Engineer: How does a small helical binder cover a site where greasy side chains sit among charged and polar ones?

The target is a Rieske domain-containing protein from Bacteroidota: MKRSTAISKIRIFVSFACTVLLMGCEGNYVSSIPNYPVFLDIDLRLAPYNTTLKNNNNSYVLFEEPRMGKELTDRIGYGGVIVYADFEGKYCAFDLACPHEALPSVKVKPNDLGQLVCDSCSSVYDISFGVGHPTKGPSKEGLKRYKTMLQGDLLRVTK

The starting minibinder is: DEAMRRNLIPIIARRIEYLRRHGVKGPNARILIRQIRELLEELKDIDYEAYRELRRELREVEQ

The predicted pose of the binder on its target:
Amino acid sequence: MKRSTAISKIRIFVSFACTVLLMGCEGNYVSSIPNYPVFLDIDLRLAPYNTTLKNNNNSYVLFEEPRMGKELTDRIGYGGVIVYADFEGKYCAFDLACPHEALPSVKVKPNDLGQLVCDSCSSVYDISFGVGHPTKGPSKEGLKRYKTMLQGDLLRVTK
Amino acid sequence: DEAMRRNLIPIIARRIEYLRRHGVKGPNARILIRQIRELLEELKDIDYEAYRELRRELREVEQ
Repeated sequence: MKRSTAISKIRIFVSFACTVLLMGCEGNYVSSIPNYPVFLDIDLRLAPYNTTLKNNNNSYVLFEEPRMGKELTDRIGYGGVIVYADFEGKYCAFDLACPHEALPSVKVKPNDLGQLVCDSCSSVYDISFGVGHPTKGPSKEGLKRYKTMLQGDLLRVTK
Repeated sequence: DEAMRRNLIPIIARRIEYLRRHGVKGPNARILIRQIRELLEELKDIDYEAYRELRRELREVEQ
């Protein structure tokens, strides 16, 4: 447990510290996914969320277009939004556009294993604990993550 | 491969930590164990030392 993990952490930490000191400021990171507006108010007591997201770990709902009746307020980012309840029951949200392909029509797709998969480039992204890092395939960039705030049963997703 | 190494090691470790805390029974545990095994196969050719250590940790949790 500790020594193998500790060796990796120590080497990475020392290397990171040296790199930061030598480089000074890191350059501006520019996401491959454009900053389109995101706004979704989700009442977890209402269908379909009460049977898909609420108290249901490793579950999700996709927002690929504004909801009927909420066209004026729903904003769904660049490729759409997935809202995911992770393995610990925490809600998170990601843009559906594959960050490697960077096209709104090339979307990642959920599977039963806490992952999103891009069929175009074969990249796999892990969302099981709410992060979105690539774990397989050519992508070096994680999914674009959005903010989530839960107050009672009202879940709000914003950029 | 270095970026993938940085991703895989903590992802596998996080899943093993979950299993230590919540046990190895139930549908969530079965999913995570399957995923750990798949991720270990990806790690094997990237960082064999980390693969061996994490494989050992998985075996400890499963017994």

Analyst: It must cover nonpolar surface while leaving polar groups with water or another partner. All structures and binding outcomes here are computed predictions, not measurements.

Engineer: What happens on changing binder arginine 5 to glutamate, in helix 1?

Analyst: The mutant performs about the same in silico, so the baseline stays. Neither side chain steadily touches the target, and losses nearby, including binder Asn7's hydrogen bond, make little difference.

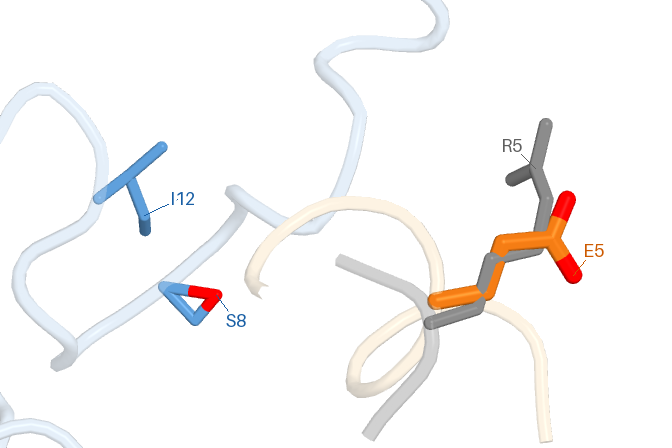
Arginine 5 to glutamate, with the old side chain gray, the new orange, and target Ser8 and Ile12 blue. Here and below, any dashes link polar atoms that lie close in one sampled model; only those that persist from model to model count as bonds in the text.

Engineer: And asparagine 28 to valine, in helix 2?

Analyst: The modelled interface holds level, and the edit is not kept. Both residues rest against target Phe87, suggesting the amide is dispensable.

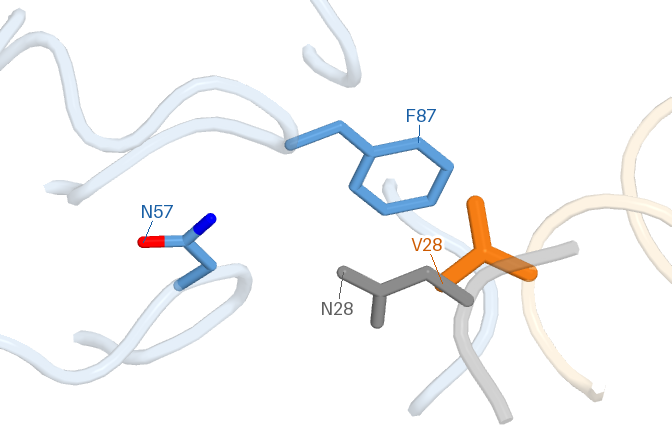
Asparagine 28 to valine, with target Asn57 and Phe87.

Engineer: Glutamine 35 to lysine, on that helix?

Analyst: It is predicted to bind worse. Glutamine grazes target Leu113 and Gln115. A positive charge may suit this spot poorly, but the mutant cannot be placed reliably.

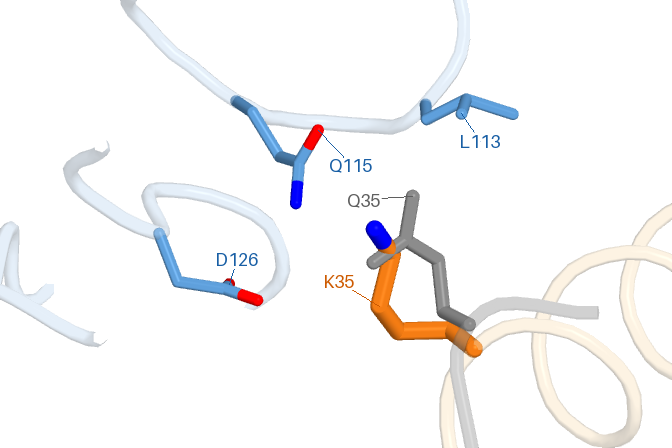
Glutamine 35 to lysine, with target Leu113, Gln115 and Asp126.

Engineer: Glutamate 53 to aspartate, in helix 3?

Analyst: Predicted binding is about unchanged, and the baseline stands. Glutamate has no lasting target contact, and the mutant's placement is too uncertain to interpret.

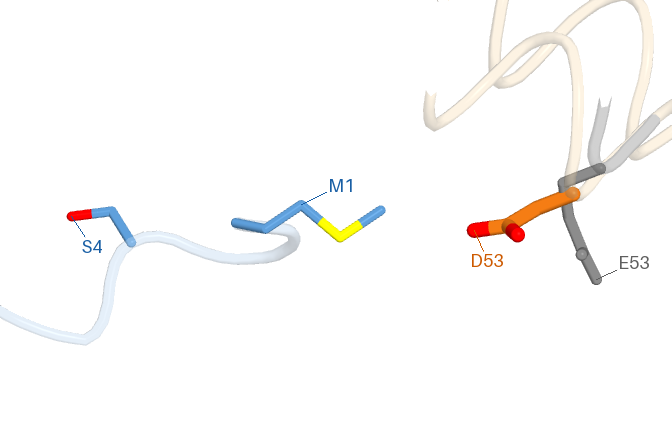
Glutamate 53 to aspartate, with target Met1 and Ser4.

Engineer: What about tyrosine 18 to glutamine, in helix 1?

Analyst: That underperforms in silico. Tyrosine lies against target Phe87 and Phe129, so losing aromatic packing is a plausible cause, though the mutant has no dependable bound structure.

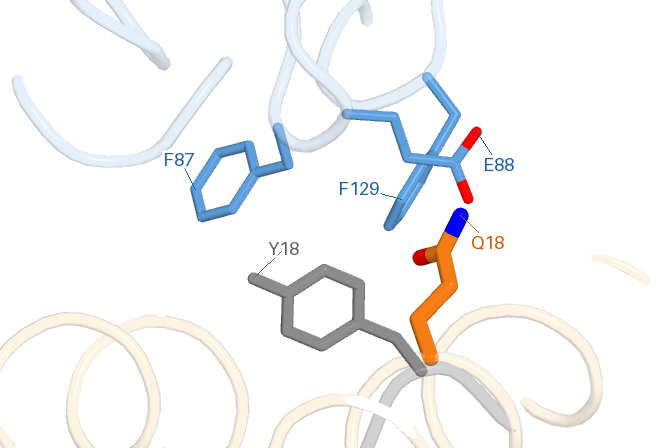
Tyrosine 18 to glutamine, overlaid on the earlier design's pose, with target Phe87, Glu88 and Phe129.

Engineer: Methionine 4 to isoleucine, early in helix 1?

Analyst: The modelled interface improves greatly, making this the baseline. Isoleucine keeps methionine's contacts with target Pro134 and Thr135 and adds Lys136. Its stiffer, branched shape may fit this strand more snugly. Binder Arg34 also replaces Ile31 against target Leu113.

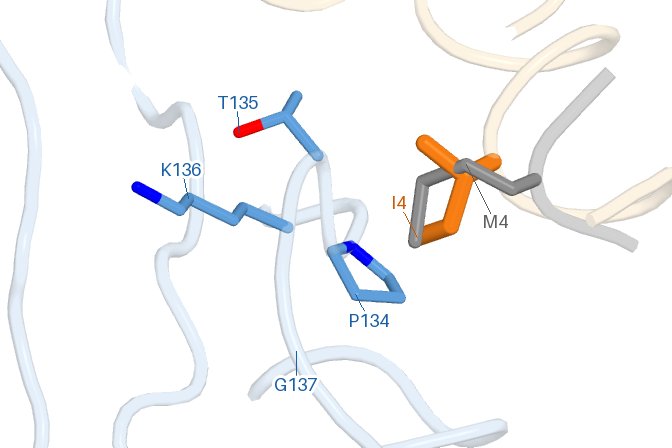
Methionine 4 to isoleucine, with target Pro134, Thr135 and Lys136.

Engineer: Aspartate 1 to glutamine at the terminus, together with arginine 14 to glutamate in helix 1?

Analyst: The pair is predicted to bind worse. Position 1 loses its salt bridge to target Lys140. Position 14 still meets target Phe129 but puts negative charge near target Glu88. Either edit could be responsible.

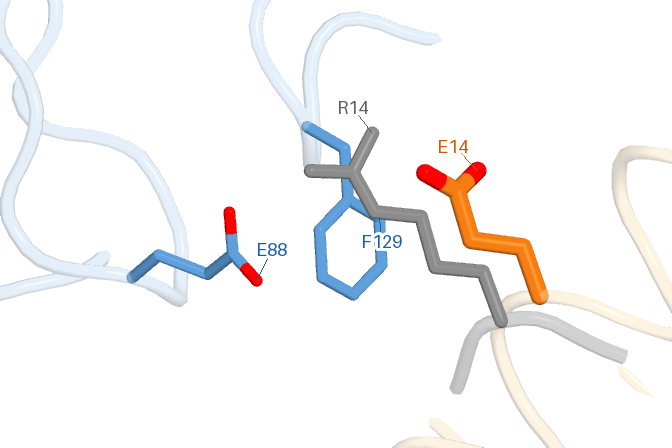
Arginine 14 to glutamate, with target Glu88 and Phe129.

Engineer: Asparagine 28 to leucine?

Analyst: The modelled interface deteriorates. Contact with target Phe87 persists, but binder Ile4 loses target Pro134 and Thr135, and binder Asn7 loses its hydrogen bond. Since valine is tolerated in the starting design, leucine's shape may be shifting the binder.

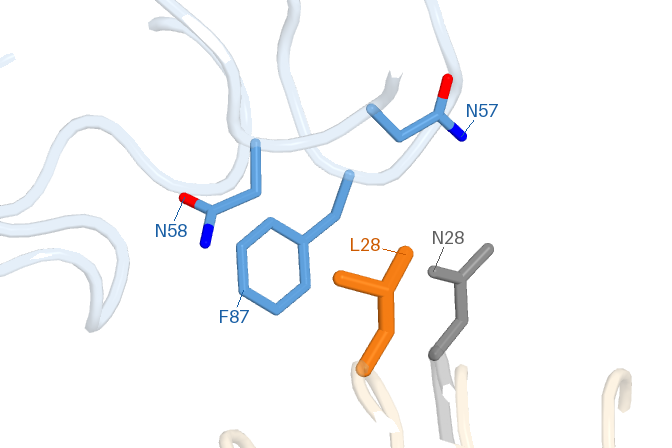
Asparagine 28 to leucine, with target Asn57, Asn58 and Phe87.

Engineer: Leucine 39 to tyrosine, in helix 2?

Analyst: This far outperforms the baseline in silico and replaces it. Tyrosine retains leucine's contact with target Thr135 and hydrogen bonds to target Gln115 and Asp126. Binder Gln35 and Glu38 gain bonds to Asp126 and Gln115, respectively. A ring tipped with a hydroxyl seems to suit this polar patch, covering it while supplying partners.

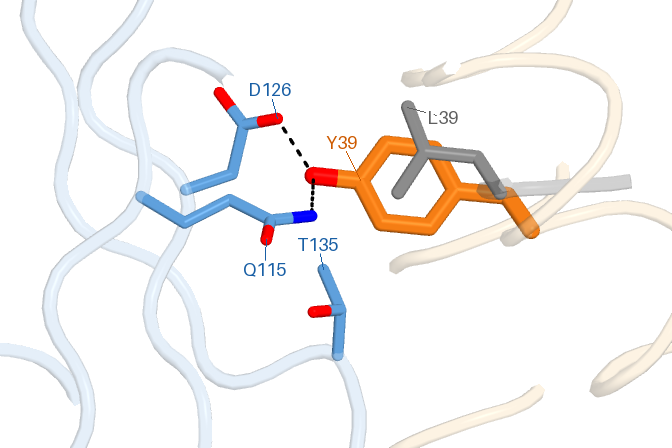
Leucine 39 to tyrosine, with target Gln115, Asp126 and Thr135.

Engineer: Arginine 15 to phenylalanine in helix 1, plus isoleucine 31 to methionine in helix 2?

Analyst: Predicted binding is far worse. Phenylalanine touches target Ser128 and Phe129 but forfeits arginine's hydrogen bond to Ser128 and salt bridge to Asp126. Methionine keeps target Phe87 and Leu113, while binder Gln35 loses its Asp126 bond. Leaving that acid short of partners may hurt, but the edits cannot be separated.

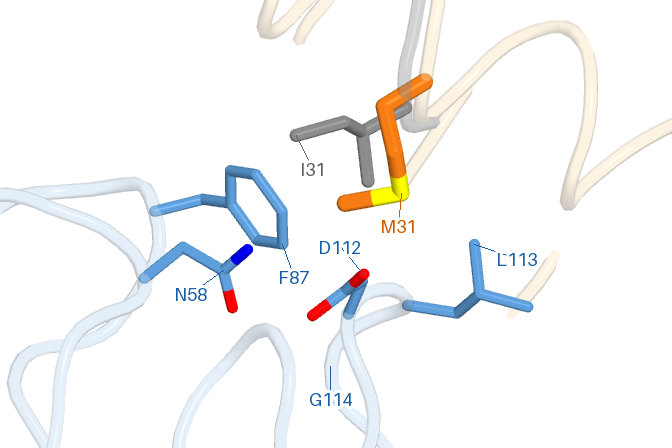
Isoleucine 31 to methionine, with target Phe87 and Leu113.

Engineer: Isoleucine 11 to asparagine in helix 1, with glutamine 35 to serine?

Analyst: The modelled interface deteriorates sharply. Position 11 only brushes the target either way. Gln35 bonds to target Asp126, Ser128 and the Leu113 backbone, whereas serine merely skims Leu113. Its shorter reach is a likely cause, although the asparagine may contribute.

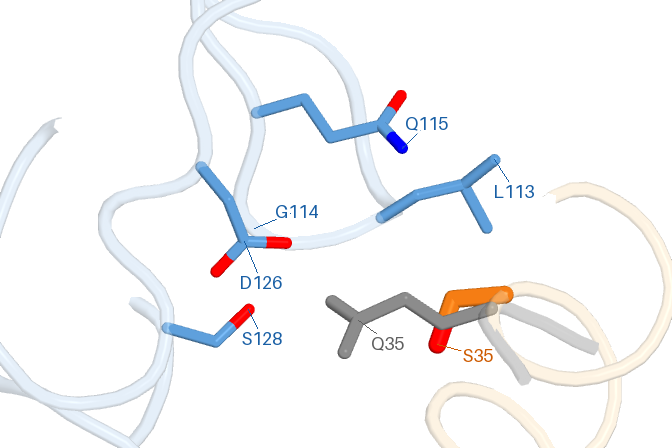
Glutamine 35 to serine, with target Leu113, Asp126 and Ser128.

Engineer: Arginine 34 to glutamate, next door?

Analyst: The mutant underperforms in silico. Both residues lean on target Leu113, but binder Gln35 loses its bond to target Asp126, so the charge reversal may disturb the neighboring network.

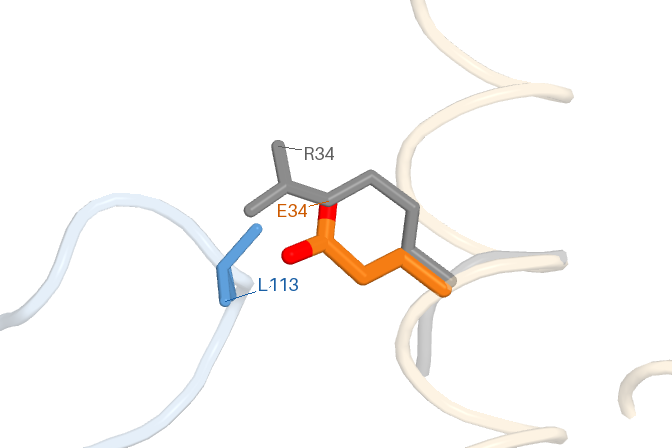
Arginine 34 to glutamate, with target Leu113.

Engineer: Leucine 8 to phenylalanine, in helix 1?

Analyst: It is predicted to bind much worse. Leucine sits against target Thr135, which the ring hardly reaches, and binder Ile4 loses its packing along target Pro134 to Lys136. The added bulk probably pries this end away.

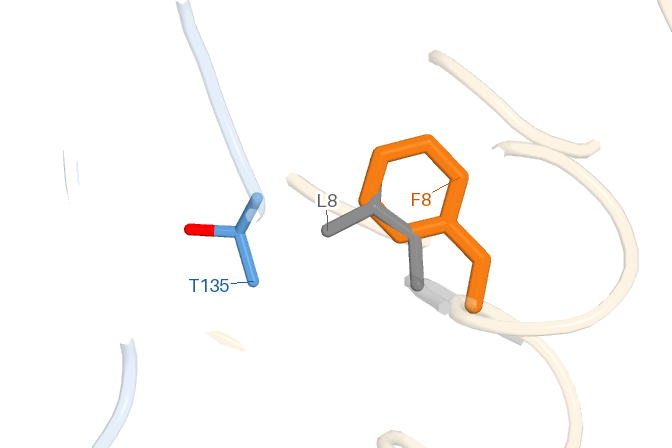
Leucine 8 to phenylalanine, with target Thr135.

Engineer: Alanine 3 to histidine, in the same helix?

Analyst: The modelled interface improves, and this becomes the baseline. Alanine scarcely meets target Lys140. Histidine lies against it and hydrogen bonds to the target's Ser139 backbone, apparently extending the interface along this loop.

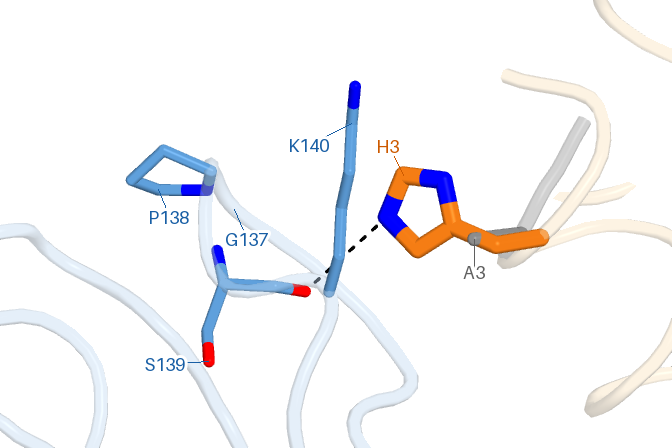
Alanine 3 to histidine, with target Ser139 and Lys140.

Engineer: Arginine 15 to alanine, with glycine 26 to threonine in the loop after helix 1?

Analyst: Together they outperform the baseline in silico, and both are kept. Alanine gives up the bonds to target Asp126 and Ser128 and only grazes Phe129, while position 26 has no steady contact either way. However, binder Ile11 now meets Asp126, and binder Arg21 forms a salt bridge with target Glu88. The helix may settle more comfortably, but neither edit can be credited alone.

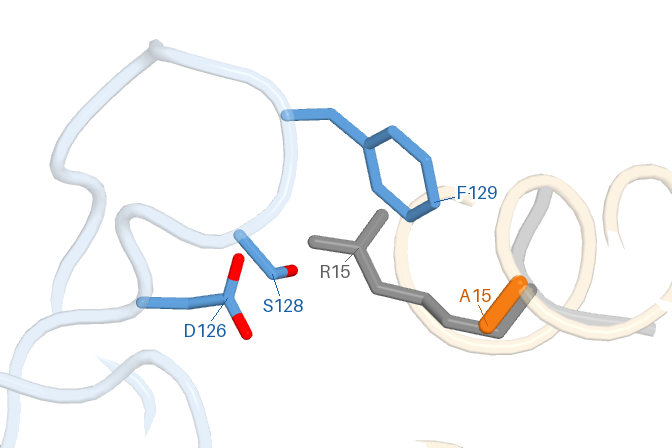
Arginine 15 to alanine, with target Asp126, Ser128 and Phe129.

Engineer: Histidine 3 to isoleucine?

Analyst: It roughly ties in silico, so histidine stays. The bond to target Ser139 disappears, contact with Lys140 remains, and binder Ile4 gains target Pro134, perhaps compensating.

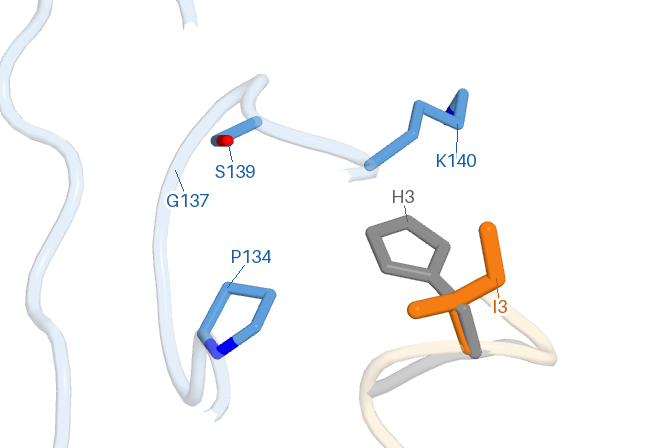
Histidine 3 to isoleucine, with target Pro134, Ser139 and Lys140.

Engineer: Histidine 3 to glutamine?

Analyst: Predicted binding hardly moves, and the baseline remains. Glutamine still lies along target Lys140, bonding to its backbone instead of Ser139's. Reaching that lysine seems to matter more than any particular bond.

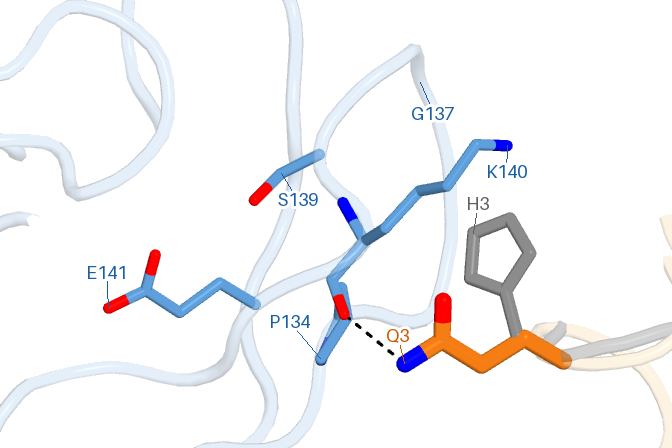
Histidine 3 to glutamine, with target Ser139 and Lys140.

Engineer: Which design comes out best overall?

Analyst: The one carrying His3, Ile4, Ala15, Thr26 and Tyr39, which has a confidently modelled interface and is predicted to bind far better than the start: DEHIRRNLIPIIARAIEYLRRHGVKTPNARILIRQIREYLEELKDIDYEAYRELRRELREVEQ

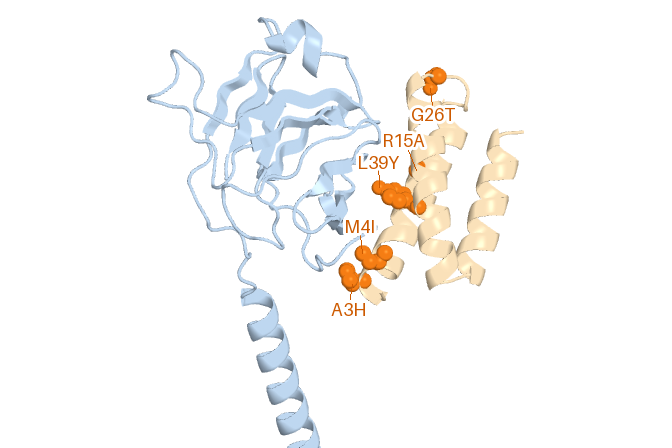
The final complex, with the target pale blue, the binder pale orange, and side chains differing from the start as orange spheres.

Engineer: So what does this target want from a binder?

Analyst: The predictions favor branched aliphatic residues at binder positions 4 and 8, around target Thr135, and enough length at 3 to reach target Lys140. They favor an aromatic at 18 against target Phe87 and Phe129, a patch that binder Ile31 and Leu32 help cover. Around target Gln115 and Asp126, they favor long hydrogen bonding side chains, notably binder Tyr39 and probably Gln35. Binder Arg15's salt bridge appears expendable, at least when Ala15 comes with Thr26.

They disfavor phenylalanine at 8, glutamine at 18, leucine at 28, glutamate at 34 and lysine at 35. Gln1 with Glu14, Phe15 with Met31, and Asn11 with Ser35 also fare poorly in the modelled binder, though only their combined effects are known.